# Designing a minibinder against an aminotransferase domain protein

The target is an aminotransferase class I/class II domain-containing protein from the nematode Acrobeloides nanus; the sequence used may represent just one domain.

Target sequence: MGPSSLIQGALPDILYNVPNLFFENIHNLLQTNSDMIFSRMIRIPGLKPLRPSGAMYMMVKFDPEMYGNESDFVEGLIREESLYTFSGSLFNAPNWFRLLLTFPQETTKEACDRIEMFCQRRRRIYNWHK

Starting binder, 86 residues: PSEEEIEEALTEALAEALEFFRKIAPTFSDEEIEALARQIAKVFKKKGINIAELAEKLSKLSEEGAFIKLLQVLFDNGIGPEDFNN

Structure prediction before any mutation:
Amino acid sequence: MGPSSLIQGALPDILYNVPNLFFENIHNLLQTNSDMIFSRMIRIPGLKPLRPSGAMYMMVKFDPEMYGNESDFVEGLIREESLYTFSGSLFNAPNWFRLLLTFPQETTKEACDRIEMFCQRRRRIYNWHK
Amino acid sequence: PSEEEIEEALTEALAEALEFFRKIAPTFSDEEIEALARQIAKVFKKKGINIAELAEKLSKLSEEGAFIKLLQVLFDNGIGPEDFNN
Repeated sequence: MGPSSLIQGALPDILYNVPNLFFENIHNLLQTNSDMIFSRMIRIPGLKPLRPSGAMYMMVKFDPEMYGNESDFVEGLIREESLYTFSGSLFNAPNWFRLLLTFPQETTKEACDRIEMFCQRRRRIYNWHK
Repeated sequence: PSEEEIEEALTEALAEALEFFRKIAPTFSDEEIEALARQIAKVFKKKGINIAELAEKLSKLSEEGAFIKLLQVLFDNGIGPEDFNN
């Protein structure tokens, strides 16, 4: 395939816009991961995702009545699912956590699966001990 | 070390970080990755980023960690495709 079939116009041979292609791929990754996380998190009881506005992360609110305090939630994800998130308190948003959008799609899908399983376990345990 | 040697060290570290990017865009050639790394290094230098410090930080990270750090630097400095026009 020649350069002209990928790029319509008189661009220099080896100086075609590789940075534009890079940023297109990053944008598509961020958008795809954002849509996946939002659709998965909104279906989990007690979680409320917030669609990002151009950020590399998504904020997700959790109901502390359902899941306990933020420290237990964030540390529990690490301990039980080996999933590192950022506590919302670092950003003046208590009872939120942050997910990076910059991982490959398969990694992002696995993260969503792990959050779902974790939340399912915590709903059963927390309600049992209320 | 000279300014050119520091820029080359950053280019090499960025190229290694961009190996992780190939999981997203596996059709990017070695030449495209090298060209991208070189262009990013020049943009970082132009923006006043401490390229010696960044090159060292990137070299100590896994490919995945280095790629995430690269994206963070791009985002934190508002760097987009418009910064790569001649």

The site is largely hydrophobic. It includes the target's helical residues from Ile14 to Leu30, a loop from Gly54 to Met56, the strand residue Leu100, and a loop from Thr102 to Pro104.

All structures and binding effects here come from computation, with none measured. Each design swaps binder residues in the running best, initially the starting binder, and is compared with it.

## Design 1: F84E

The binder's Phe84 sits in a loop and rests on the target's Pro19 and Phe23. With glutamate there, predicted binding is weaker. Glu84 keeps no steady contact, probably because a carboxylate prefers water to these nonpolar rings.

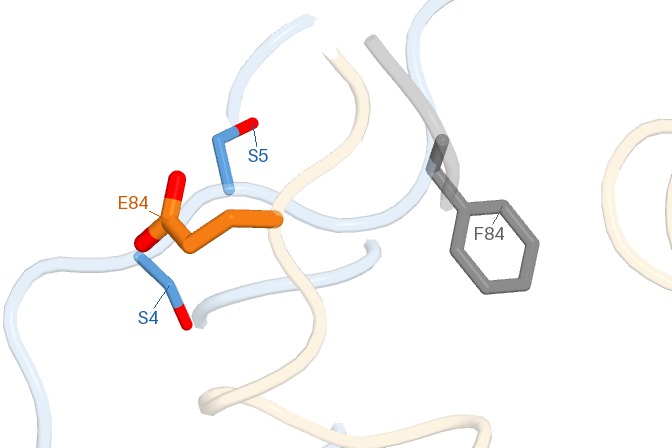
F84E near target Ser4 and Ser5, with the old binder laid onto the new pose; close-ups show the old side chain gray, the new one orange and target residues blue. These views use one predicted model apiece and draw its polar contacts as dashes; the text follows the consensus of the predictions, so the two can differ.

## Design 2: L18E + F84I

Leu18, in the binder's first helix, touches target Phe22, while Phe84 covers Pro19 and Phe23. Predicted binding weakens. Ile84 retains both partners, but Glu18 has no lasting contact. Nearby, binder Ile24 gains a backbone hydrogen bond to target Asn25, while binder Phe21 leaves Asn25 and Ile26. Lost packing at 18 is a plausible cause, though neither swap is tested alone.

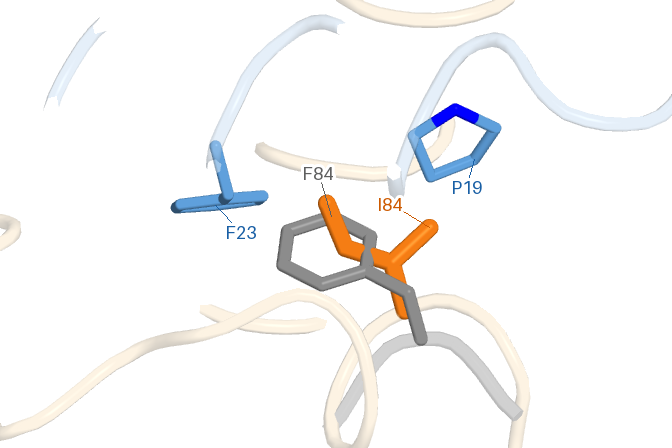
F84I beside target Pro19 and Phe23.

## Design 3: L18I + F75V

Leu18's swap is now paired with one at Phe75, which lies in the fourth helix against target Ala55 and Met56. Predicted binding is much weaker. Ile18 loses Phe22, and Val75 reaches only Met56. Both replacements branch close to the backbone, so they may lack reach and suit a helix less well; their separate effects are unknown.

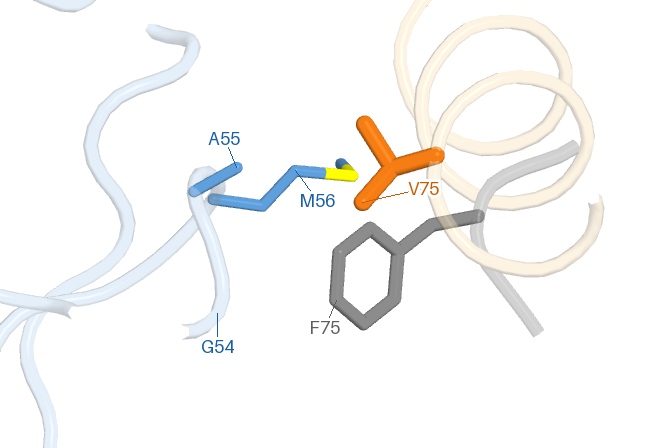
F75V by target Gly54, Ala55 and Met56.

## Design 4: F21P

From the first helix, binder Phe21 lies across target Phe22, Asn25 and Ile26. Proline gives weaker predicted binding. Pro21 holds none of these contacts, and because proline cannot donate a backbone hydrogen bond, it may also distort the helix.

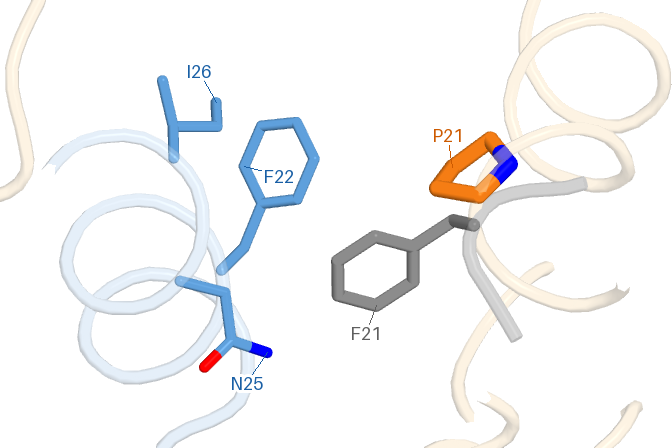
F21P with target Phe22, Asn25 and Ile26.

## Design 5: F21R

Arginine takes the place of the same ring over target Phe22, Asn25 and Ile26. Predicted binding comes out weaker. Arg21 only grazes Asn25. Arginine is comfortable in helices, so the likelier problem is a charge replacing hydrophobic packing.

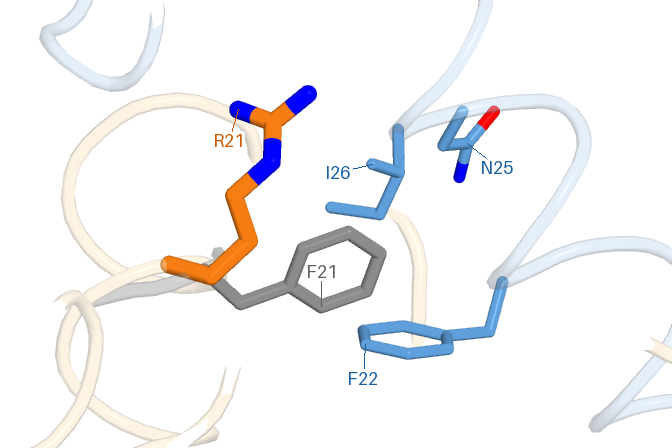
F21R facing target Phe22, Asn25 and Ile26.

## Design 6: F21L

Next, leucine replaces Phe21 and its contacts with target Phe22, Asn25 and Ile26. Predicted binding is about the same, and the running best stays. Leu21 keeps only Phe22, the partner that proline and arginine both lose. This suggests that nonpolar contact with Phe22 is the position's main job and needs no aromatic ring.

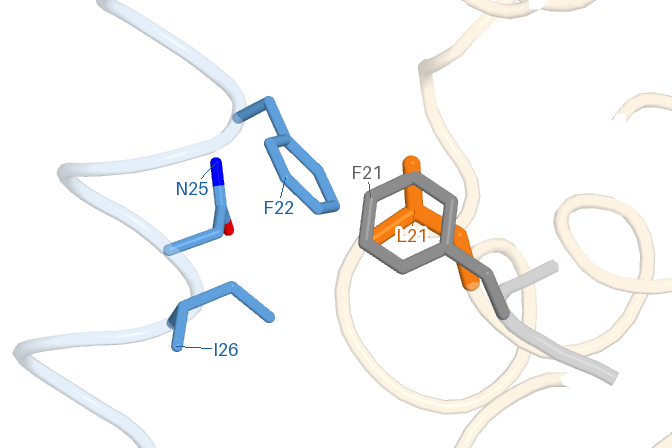
F21L alongside target Phe22, Asn25 and Ile26.

## Design 7: F84R

Arginine replaces the loop's Phe84, which covers target Pro19 and Phe23. The result is weaker predicted binding. Arg84 merely brushes target Ser53, and binder Leu36 also loses Pro19. Since either charge is unfavorable here, the patch probably needs hydrophobic cover.

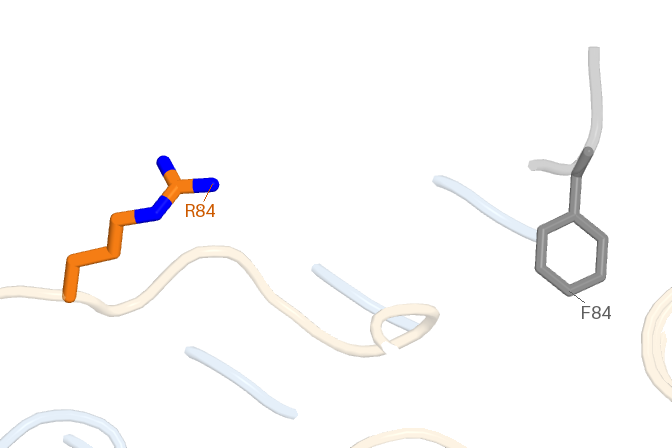
F84R, with the old binder laid onto the new pose and no target residue near enough to draw.

## Design 8: L71V

Leu71, in the binder's fourth helix, contacts target Ile26 and Thr102. With valine, predicted binding is essentially unchanged, and the swap is not kept. Val71 holds both partners and adds Met56, which binder Gln72 also reaches. A somewhat smaller aliphatic group apparently suffices.

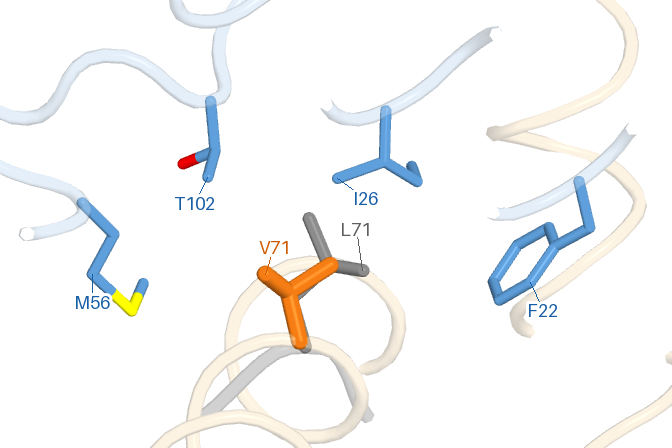
L71V among target Phe22, Ile26, Met56 and Thr102.

## Design 9: L71F

Phenylalanine now stands in for Leu71 against target Ile26 and Thr102. Predicted binding becomes weaker. Phe71 touches the same residues as valine, so the contacts alone do not explain this. The rigid ring may be too bulky for the space.

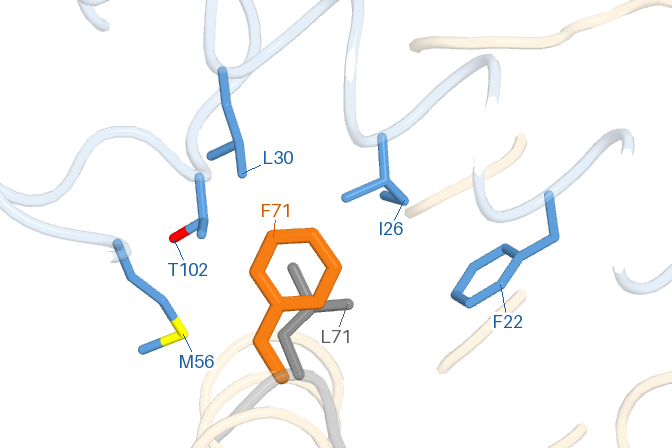
L71F amid target Phe22, Ile26, Leu30, Met56 and Thr102.

## Design 10: L71R + F75H

These swaps sit a helical turn apart, where Leu71 meets target Ile26 and Thr102, and Phe75 meets Ala55 and Met56. Predicted binding is far weaker. The binder's placement is too uncertain to assign contacts. A charge and a polar ring probably clash with this oily surface, but the loss cannot be divided between them.

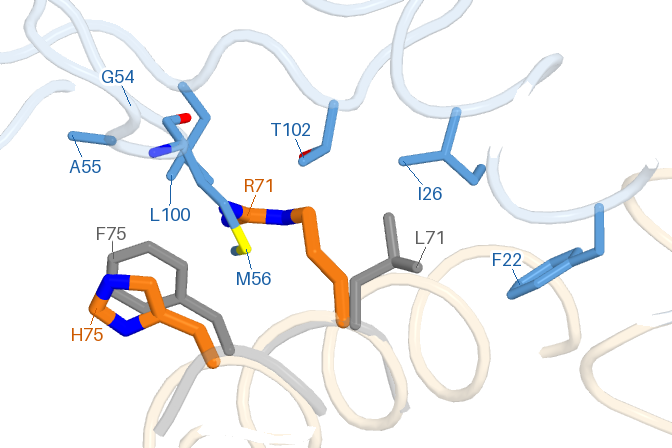
L71R + F75H laid onto the earlier pose, near target Ile26, Ala55, Met56 and Thr102.

## Design 11: L71S

Serine replaces Leu71, the neighbor of target Ile26 and Thr102. This makes predicted binding weaker. Ser71 loses both and touches only Met56. Taken together, the variants suggest that this position needs a medium-sized hydrophobic group, with serine too small and polar.

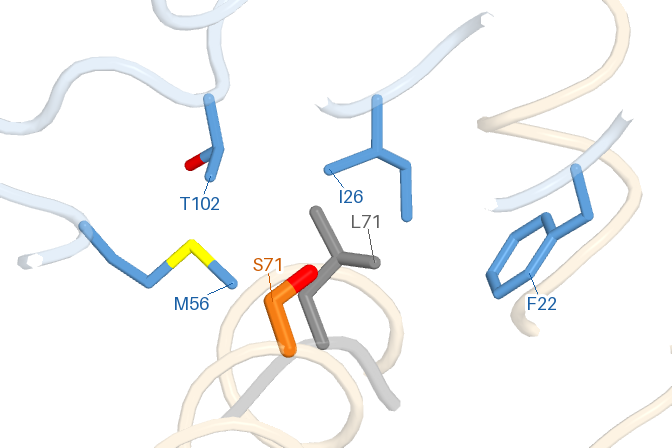
L71S near target Phe22, Ile26, Met56 and Thr102.

## Design 12: F20Y + E32Q

Phe20, in the binder's first helix, rests on target Pro104; Glu32, in the second, lies against target Val18. Predicted binding is stronger, and both swaps enter the running best. Tyr20 and Gln32 keep those partners, leaving no obvious explanation in the contacts. Removing a charge beside Val18 could help, as could the added hydroxyl at 20, but neither is isolated.

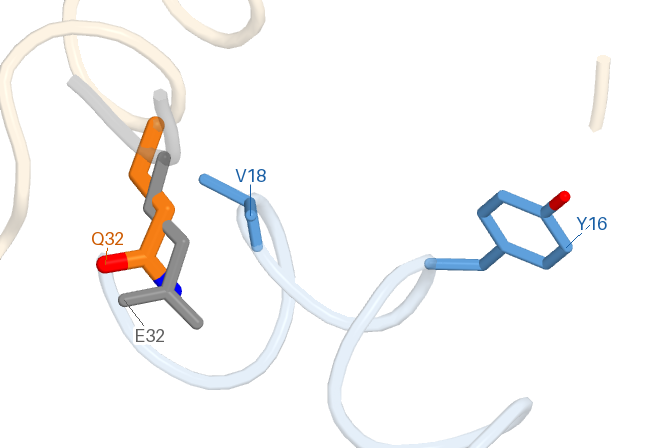
E32Q next to target Tyr16 and Val18.

## Design 13: F67Y

Phe67, in the fourth helix, leans on target Ile26. Tyrosine makes predicted binding stronger and joins the running best. Tyr67 lies against target Thr102 instead and hydrogen-bonds to its backbone. Binder Lys23 and Ile24 also gain Pro104, and Gln32 gains Ile14. The hydroxyl likely anchors the ring by supplying a bond that phenylalanine's side chain cannot make.

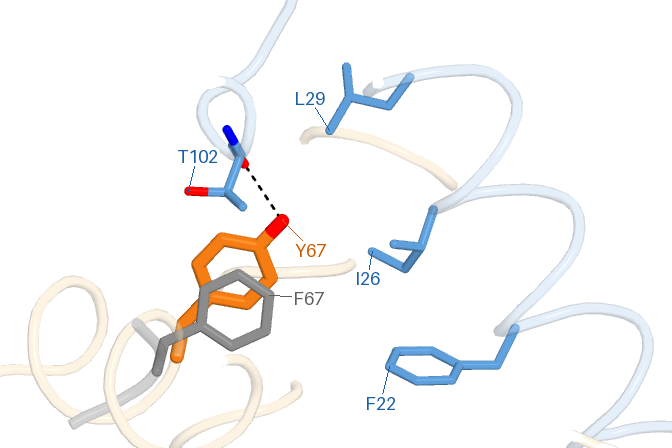
F67Y with target Phe22, Ile26, Leu29 and Thr102.

## Design 14: A25G + E31N

The binder's loop residue Ala25 only skims target Asn25, and Glu31, in the second helix, hardly reaches Leu15. The pair weakens predicted binding. Gly25 remains marginal and Asn31 has no steady partner. Other contacts shift both ways, with binder Lys23, Gln32 and Gln39 losing Pro104, Ile14 and Pro19, respectively. The effect may be indirect, since glycine loosens loops and asparagine favors helices less than glutamate does.

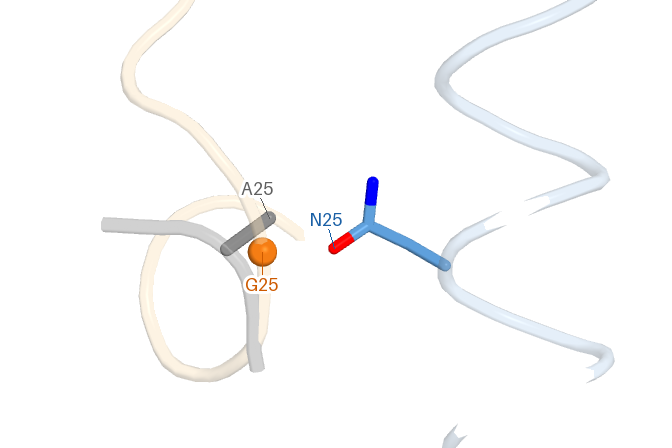
A25G beside target Asn25.

## Design 15: L18V + Y67F

Binder Leu18 touches target Phe22, and Tyr67 is hydrogen-bonded to the Thr102 backbone. After both swaps, predicted binding is much weaker. Val18 loses Phe22, Phe67 returns to Ile26 without the hydrogen bond, and binder Lys23 and Ile24 leave Pro104. Undoing the tyrosine's gain probably explains part of the drop, and valine's short reach may add to it.

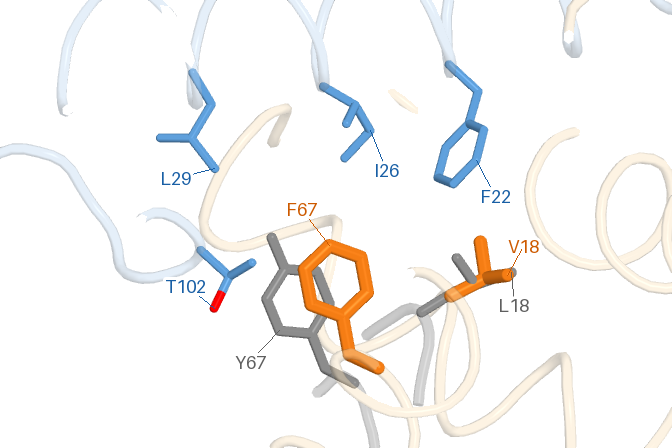
Y67F + L18V, with target Phe22, Ile26, Leu29 and Thr102.

## Design 16: Q72E

In the running best, Gln72 of the fourth helix touches target Met56. Glutamate leaves predicted binding about level and is not carried forward. Glu72 keeps that contact, although binder Gln32 loses Ile14. The similarly shaped side chain can presumably touch Met56 while leaving its charge in water.

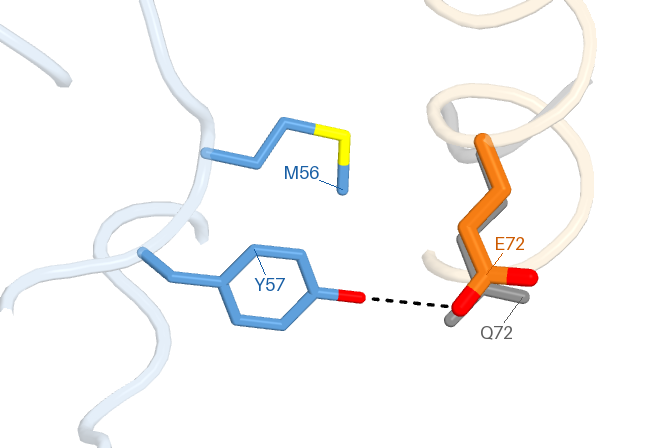
Q72E by target Met56 and Tyr57.

## Design 17: Y20H + A35Q

Binder Tyr20 now covers target Phe103 and Pro104, while Ala35, in the second helix, just brushes Leu15. Predicted binding ends up weaker. Gln35 gains target Val18, but His20 only grazes Pro104, and binder Lys23 and Gln32 lose Pro104 and Ile14. The smaller, more polar ring may cover this loop poorly, though the swaps are not separated.

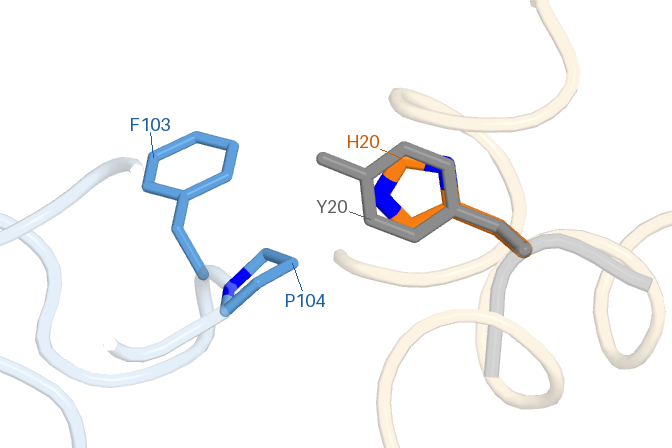
Y20H near target Phe103 and Pro104.

## What this target wants from a binder

The overall best is Design 13, carrying F20Y + E32Q + F67Y. Its predicted binding is much stronger than the starting binder's, and its interface is modelled with confidence.

Final binder: PSEEEIEEALTEALAEALEYFRKIAPTFSDEQIEALARQIAKVFKKKGINIAELAEKLSKLSEEGAYIKLLQVLFDNGIGPEDFNN

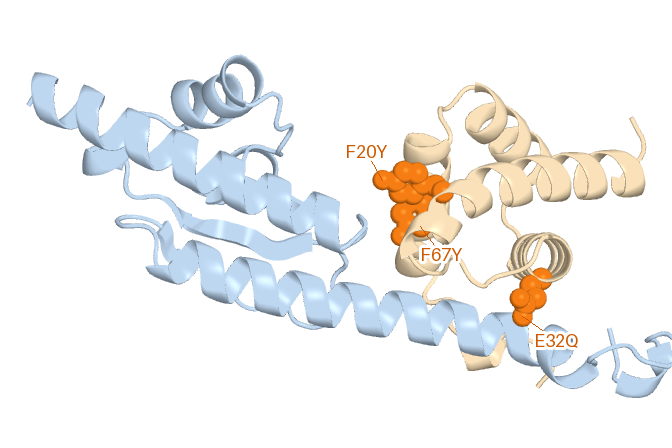
The final complex, with the target pale blue, the binder pale orange and side chains that differ from the start as orange spheres.

The predictions favor broad hydrophobic packing with a well-placed hydrogen bond. The clearest preferences, from single swaps, are tyrosine at binder position 67 to reach the target's Thr102 backbone, phenylalanine or leucine at 21 against Phe22, leucine or valine at 71 against Ile26 and Thr102, and phenylalanine over either charge at 84 against Pro19 and Phe23. Position 72 accepts glutamine or glutamate.

Paired swaps give less certain support for keeping binder Leu18 on target Phe22, Phe75 on Ala55 and Met56, Tyr20 on Phe103 and Pro104, and Gln32 on Val18. Binder Leu36, Ile68 and Leu74 also pack in the interface but are untested.

The predictions argue against charges at 21 and 84, proline at 21, and either a bulky ring or a small polar group at 71. They also favor caution with residues such as Ala25 and Glu31, which may support the binder's shape while hardly meeting the target.